# Reshaping an antibody Fv against a bacterial oxidoreductase

The target is an oxidoreductase from Gammaproteobacteria: MKLGIIGLGDIAQKAYLPYITQLAGVELVFSTRSSEVMKSLAQQYRISEVCSDYRELLKSGVDAVMIHAATSAHVQLAKFFLEKGVPTFVDKPLADNADDVDVLYELAISKGVPLYVALIAAIFPFTTSM

The starting binder is an antibody Fv: VH: EVQLVESGGGLIQPGGSLRLSCAASGFTFSEYDMSWVRQAPGKGLEWVSVIETGGSTHYADSVKGRFTISRDNSKNTLYLQMSSLRAEDTAVYYCARMDEIGLAYWGQGTMVTVSS VL: DIQMTQSPFTLSASVGDRVTITCRASQSISYSVNWYQQKPGKAPKLLIYAADFLLSGVPSRFSGSESGTDFTLTISSLQPEDFATYYCQQDKGNVFTFGQGTKVEIK

Predicted complex (target, then binder):
């Protein structure tokens, strides 16, 4: 399973990376705007594939993506990957308003693609069931 | 609410130097790449420079070697140090925050005029 | 550097017209095109990301498309508030390039 990680900020580094990098059968692809953070974390976790552009994750052949970018980008990023048929996990909150939430779930249903909202406190059970 | 406010524009002679500032508020400044984009009067948009969260910088060929982008995360401020200014550098200079999806947030711009 | 060739430079149209603006990239950049609207005296506003995805709040009369290296912005029925200048922009990698702009004017 190849999992794309979008956003390598404080929450991703502390709450997600230590656990998802330990999952057997999961290969990670990092995507972040910060070339220094990307290089450091890729070396630390021995990640051989990195992207500075979320759109390049499609060419990498990811099976799913986890979105840890700023909330202001959640809707747009989720929409992009759902439209492309990629299972998508998004940091809470999914969106800033109910209309955008409805649009995303309607899109996920129409595409037959999973959409999950990840809670920091719930990530450990979530990663086990993946 | 995201706000970006540019300052430091003005009239300068060719060959002169000028420093632009962009005060940021309403977001965690240190977590975003920041850009300068300029627009000459009556002309189109020209991307000038970007500074990444890790401090790496990139420049358009038209300004490389003459302009320096920098940031002070403790002051939530983006800078553009311009030197060896030319008449073709005359423009409105916009500060913009780079989101994952593009340049989603822009300031109102500051005018730089390079004239004898 | 990737060049973006935008056409037309100026377009005269009436309210209700279908308007099409094209950008051609000098090389393949799949999805890496954004579209901006700029009104006189204002900063640009992002309308479309990843070639054909509308930002929330952008009217559905706006659409984007991609065919090879050609990227298109379409306004299906022009409204009075749509008279503005439109820019495409590539954002692949760390050097960005805008098209020259298309000014949409009242006929």

The site includes a polar stretch around Arg33 and Ser34, a charged helix bearing Arg55, and a helix presenting Ser72, Gln76, Leu77 and Phe80. Target residues have no prefix, while H: and L: mark the binder's heavy and light chains, each numbered sequentially.

All structures and outcomes here come from computation, not experiment. Each mutant is compared with the parent sequence, the best design so far.

## H:G54Q + L:S56K

H:Gly54 grazes Ser34 and Glu36, and L:Ser56 hydrogen-bonds to Asp100. What do longer side chains do?

Prediction: The pair is tolerated, ranking about level, and the parent sequence stays. H:Gln54 bonds to Ser34 and meets Val37, while L:Lys56 forms a salt bridge with Asp100. Contacts lost at Ser35, Leu77 and Lys79 may offset these gains.

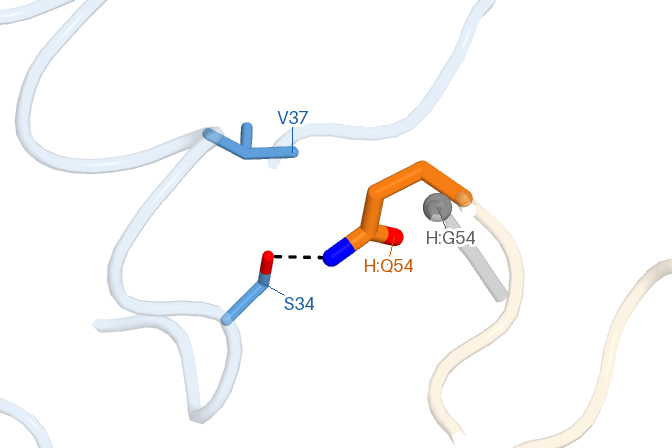
H:G54Q beside Ser34 and Val37, with the old residue gray, the new orange and the target blue. Here and below, any dashes link polar atoms that lie close in one sampled model; the description keeps to bonds found in a majority of the models.

## H:R97P + H:D99R + L:D91Y

H:Arg97 hydrogen-bonds to Ser72, H:Asp99 brushes Arg33 and Ser72, and L:Asp91 pairs with Arg55. How does replacing all three play out?

Prediction: The mutant ranks far lower and is dropped. It cannot be placed reliably, so its contacts offer no explanation. Removing acids near target arginines could be costly, as could proline's backbone constraints.

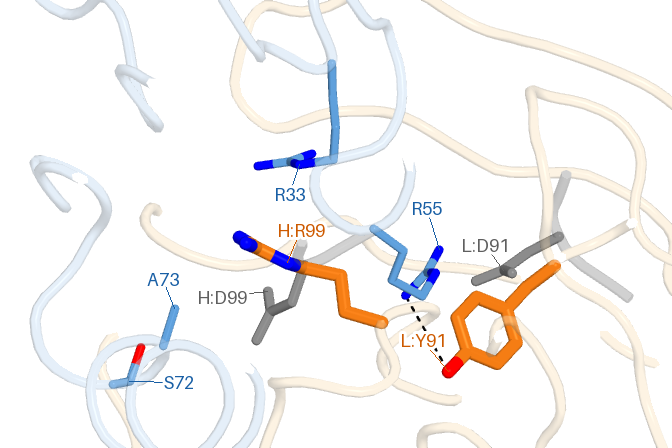
L:D91Y and H:D99R with Arg33, Arg55, Ser72 and Ala73.

## H:E52Y

H:Glu52 hydrogen-bonds to the backbone and side chain of Ser35. What if an aromatic ring takes its place?

Prediction: The substitution is advantageous and enters the parent sequence. H:Tyr52 lies against Arg33 and Ser34, and H:Ile101 gains contact with Tyr54. Covering this loop with a ring seems worth more than the Ser35 bonds.

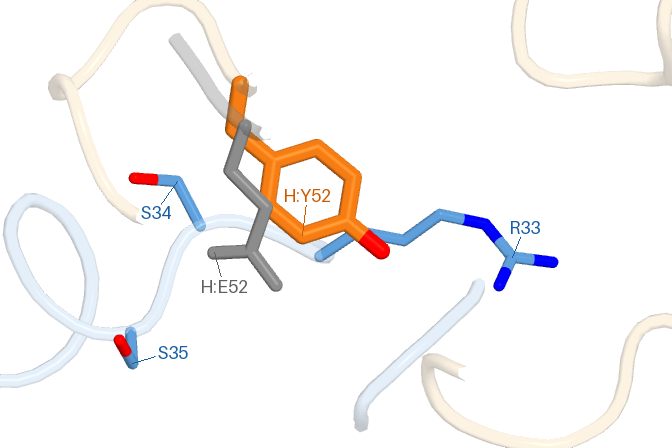
H:E52Y beside Arg33, Ser34 and Ser35.

## H:Y52E + L:F53V + L:N94D

H:Tyr52 covers Arg33 and Ser34, L:Phe53 touches Lys79, Phe80, Glu83 and Lys84, and L:Asn94 skims Arg33. How do two acids and a valine compare?

Prediction: They rank much lower and are discarded. H:Glu52 returns to Ser35, L:Val53 reaches only Lys79, and L:Asp94 finds no lasting partner. Undoing the tyrosine probably contributes, and uncovering Phe80 may too.

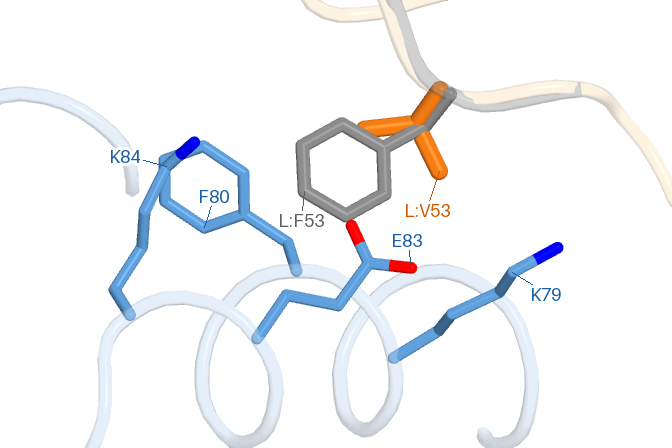
L:F53V with Lys79, Phe80, Glu83 and Lys84.

## L:F53E

L:Phe53 lies against both Lys79 and Lys84, as well as Phe80 and Glu83. Does an acid suit this mixed patch?

Prediction: Glutamate is damaging, so phenylalanine stays. L:Glu53 keeps Phe80 contact and bridges to Lys79, but sits near Glu83, while L:Ser56 loses its Asp100 bond. Repulsion and the cost of shielding a charge from water may outweigh the salt bridge.

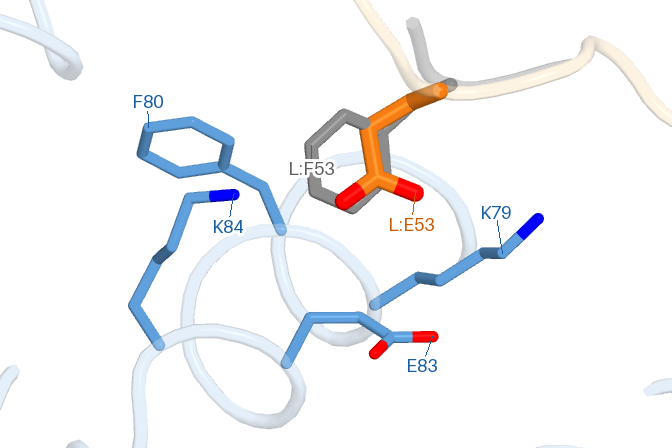
L:F53E among Lys79, Phe80, Glu83 and Lys84.

## L:S30L + L:S56F

L:Ser30 just reaches Lys59, and L:Ser56 bonds to Asp100. What happens when both turn hydrophobic?

Prediction: This mutant ranks lower and is set aside. L:Leu30 rests on Lys59 and L:Phe56 on Asp100. Nonpolar groups against charged residues are probably a poor exchange for a hydrogen bond.

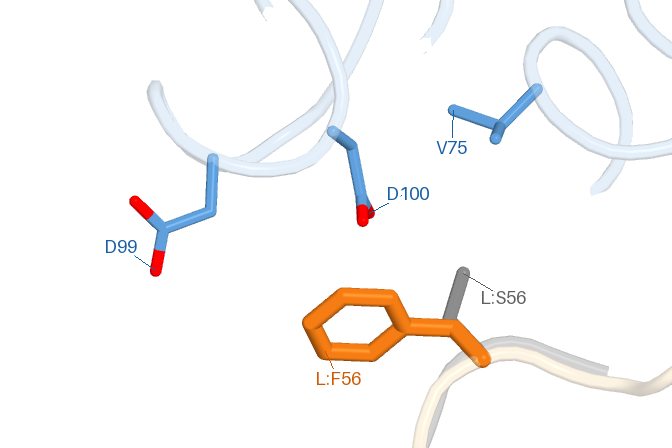
L:S56F near the target's Val75, Asp99 and Asp100.

## H:G54R + H:E100H + L:S32D

H:Glu100 rests against Leu77, while H:Gly54 grazes Ser34, Glu36 and Val37, and L:Ser32 brushes Arg55. What comes of redistributing charge here?

Prediction: The combination is severely damaging and is not kept. No dependable arrangement of the complex emerges, leaving the cause open.

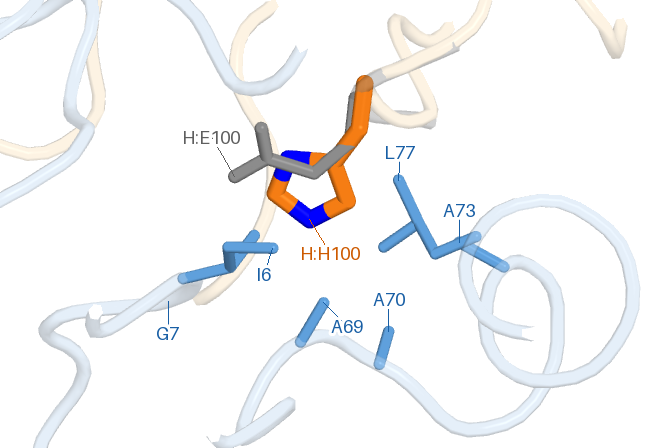
H:E100H overlaid on the parent's pose, near Ile6, Ala70, Ala73 and Leu77.

## H:D33W + H:L103I + L:K92R

Neither H:Asp33 nor H:Leu103 has a steady target contact, and L:Lys92 pairs with Glu56 close to Lys59. How do these replacements fare?

Prediction: The mutant ranks higher and becomes the parent sequence. H:Trp33 lies against Arg33, L:Arg92 keeps the Glu56 bridge, and H:Ile103 stays unengaged. H:Arg97 loses its Ser72 bond, while H:Tyr32 settles against that serine. Aromatic rings suit arginine's flat, charged group, making tryptophan a plausible contributor, though it is not tested alone.

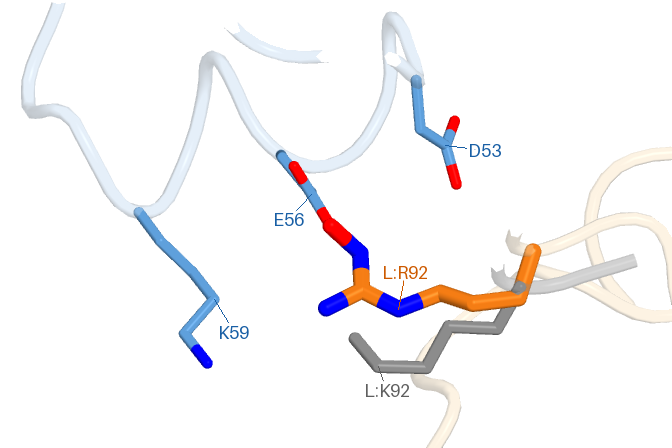
L:K92R with Asp53, Glu56 and Lys59.

## H:A104D + L:Y31L

H:Ala104 has no steady partner. L:Tyr31 touches Arg55, Leu58, Phe80 and Lys84, bonding to Lys84 and, through its backbone, Arg55. What do an added acid and a smaller hydrophobe bring?

Prediction: Together they are advantageous and carry forward. H:Asp104 hydrogen-bonds to Ser72, while L:Leu31 retains the backbone bond and contact with Arg55 and Phe80. The tyrosine's wider reach appears dispensable in this pairing.

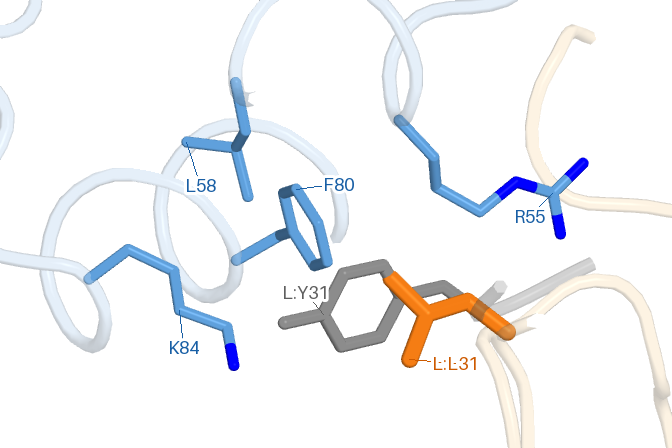
L:Y31L beside Arg55, Leu58, Phe80 and Lys84.

## H:T53D + L:F53L + L:L55K + L:N94D

H:Thr53 lacks a steady contact, L:Phe53 spans the Phe80 patch, L:Leu55 skims Gln76, and L:Asn94 skims Arg33. Where does changing all four lead?

Prediction: The set ranks higher and is adopted. H:Asp53 and the H:Gly54 backbone bond to Ser34. L:Leu53 holds only Phe80, L:Lys55 leans on Gln76, and L:Asp94 remains marginal. The added contacts at Ser34 and Gln76 may explain the gain, but no substitution is isolated.

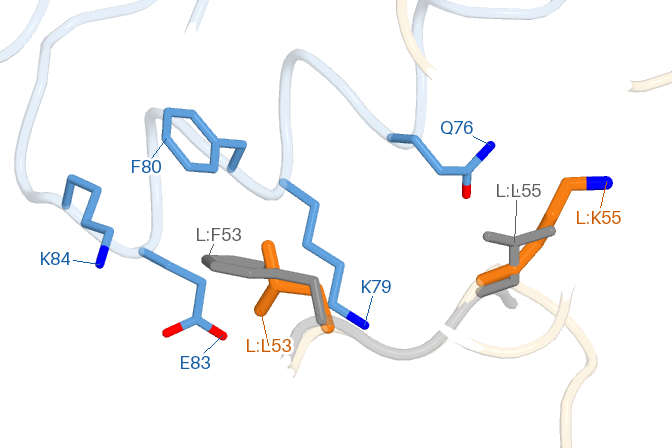
L:F53L and L:L55K with Gln76, Lys79, Phe80, Glu83 and Lys84.

## H:I101V + L:L31N + L:Y49Q

H:Ile101 nestles among Tyr54, Ala73, Gln76 and Leu77. L:Leu31 touches Arg55 and Phe80, and framework residue L:Tyr49 bonds to the Gln76 backbone. Can smaller residues serve?

Prediction: The mutant ranks far below the parent sequence, which stands. H:Val101 keeps the same neighbors and L:Gln49 bonds to Gln76, but L:Asn31 loses Phe80 and the backbone bond to Arg55. Thinner hydrophobic packing is a likely cause.

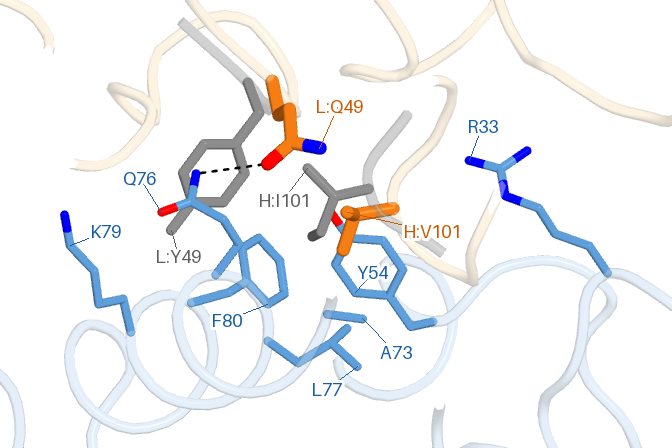
H:I101V and L:Y49Q with Tyr54, Ala73, Gln76 and Leu77.

## H:Y52D + L:D91S + L:R92L

H:Tyr52 covers Arg33 and Ser34, L:Asp91 bridges to Arg55 and bonds to Arg33 through its backbone, and L:Arg92 now sits near Lys59. What follows from exchanging them?

Prediction: The result is strongly damaging, and none is retained. H:Asp52 hardly reaches Ser34, L:Ser91 offers Arg55 only hydrogen bonds, and L:Leu92 disengages. Neighboring bonds to Ser34 also vanish. Losing both ring and salt bridge probably accounts for much of the drop.

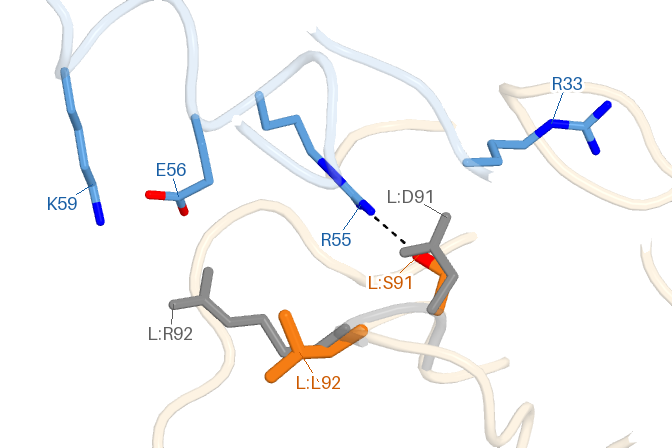
L:D91S and L:R92L with Arg33, Arg55, Glu56 and Lys59.

## L:L31M

L:Leu31 contacts Arg55 and Phe80. Does a more flexible hydrophobe make a difference?

Prediction: Methionine is tolerated, with no clear change in rank, so leucine stays. L:Met31 reproduces the packing and backbone bond, suggesting some freedom of shape here.

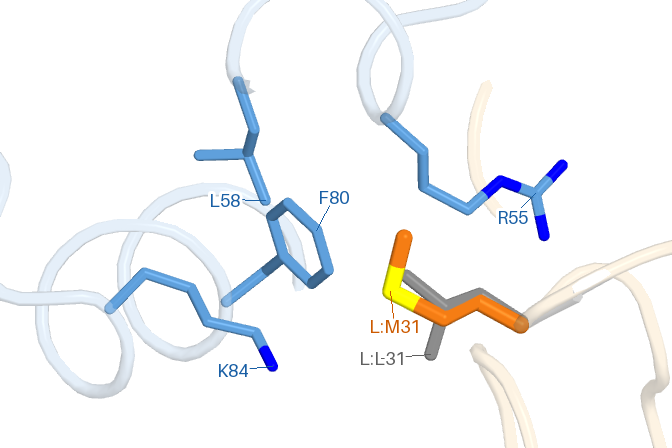
L:L31M beside Arg55, Leu58, Phe80 and Lys84.

## H:S56H + L:L54E

H:Ser56 lightly touches the stretch from Arg33 to Glu36, and the L:Leu54 backbone bonds to Lys79. What do histidine and glutamate change?

Prediction: The ranking is essentially unchanged, and the parent sequence remains. H:His56 meets Ser34 and Glu36, and L:Glu54 adds a salt bridge to Lys79. Meanwhile H:Gly54 loses its Ser34 bond and L:Phe96 its Arg33 contact, perhaps canceling the benefit.

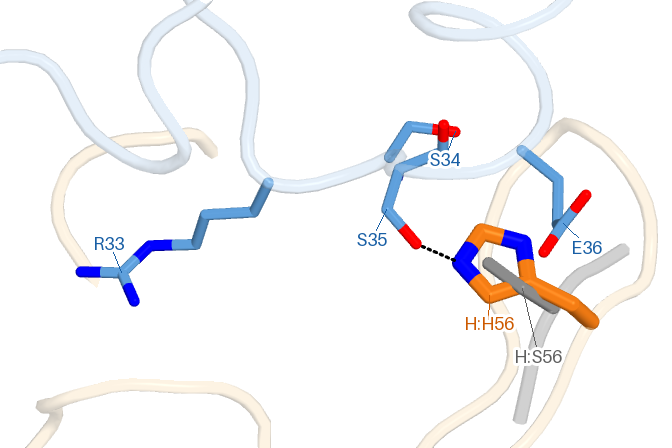
H:S56H along Arg33, Ser34, Ser35 and Glu36.

## H:I101L + L:V33I + L:S56N

H:Ile101 sits among Tyr54, Ala73, Gln76 and Leu77, L:Val33 grazes Arg55, and L:Ser56 bonds to Gln76 and Asp100. How are conservative swaps received?

Prediction: They rank lower and are left behind. H:Leu101 and L:Ile33 keep the same neighbors, while L:Asn56 bonds only to Asp100. The missing Gln76 bonds or leucine's different branching could be responsible.

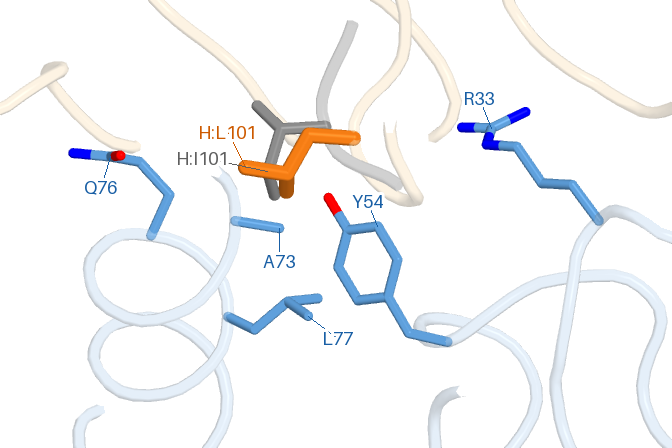
H:I101L among Tyr54, Ala73, Gln76 and Leu77.

## L:R92S

L:Arg92 lies near Lys59, another positive residue. Does removing its charge matter?

Prediction: Serine is tolerated but ranks about the same, and arginine is kept. L:Ser92 only brushes Arg33 and Asp53, so this position seems to contribute little in this design.

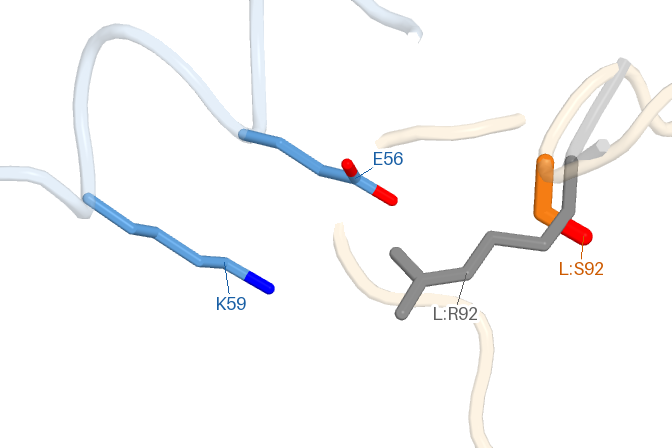
L:R92S near Glu56 and Lys59.

## The resulting design

The best design is predicted to rank far above the start: VH: EVQLVESGGGLIQPGGSLRLSCAASGFTFSEYWMSWVRQAPGKGLEWVSVIYDGGSTHYADSVKGRFTISRDNSKNTLYLQMSSLRAEDTAVYYCARMDEIGIDYWGQGTMVTVSS VL: DIQMTQSPFTLSASVGDRVTITCRASQSISLSVNWYQQKPGKAPKLLIYAADLLKSGVPSRFSGSESGTDFTLTISSLQPEDFATYYCQQDRGDVFTFGQGTKVEIK

It carries H:D33W + H:E52Y + H:T53D + H:L103I + H:A104D and L:Y31L + L:F53L + L:L55K + L:K92R + L:N94D.

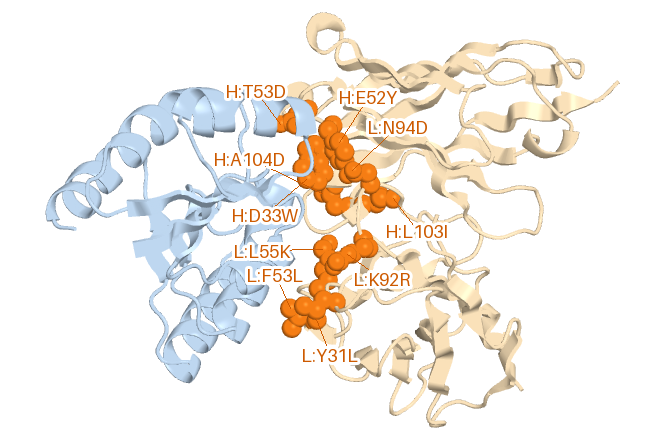
The final complex, with the target pale blue, the binder pale orange and changed side chains as orange spheres.

## What this target wants

The predictions favor aromatic rings against Arg33, supplied by H:Tyr52 and H:Trp33, with a hydrogen-bond partner such as H:Asp53 for Ser34. Only the tyrosine's benefit is shown in isolation.

Along the helix from Ser72 to Phe80, they favor H:Ile101 beside Leu77 and hydrophobic side chains on Phe80: leucine or methionine at L:31, and leucine or phenylalanine at L:53. Polar contacts surround this core, with H:Tyr32 and H:Asp99 bonding to Ser72, L:Tyr49 to Gln76, L:Ser56 to Gln76 and Asp100, and L:Asp91 pairing with Arg55.

The predictions argue against glutamate at L:53, near Glu83, and against combinations that shrink the core residues or remove H:Tyr52 or L:Asp91. Extra salt bridges at the rim bring no clear gain in the mutants that form them, so preserving the packing looks like the better priority.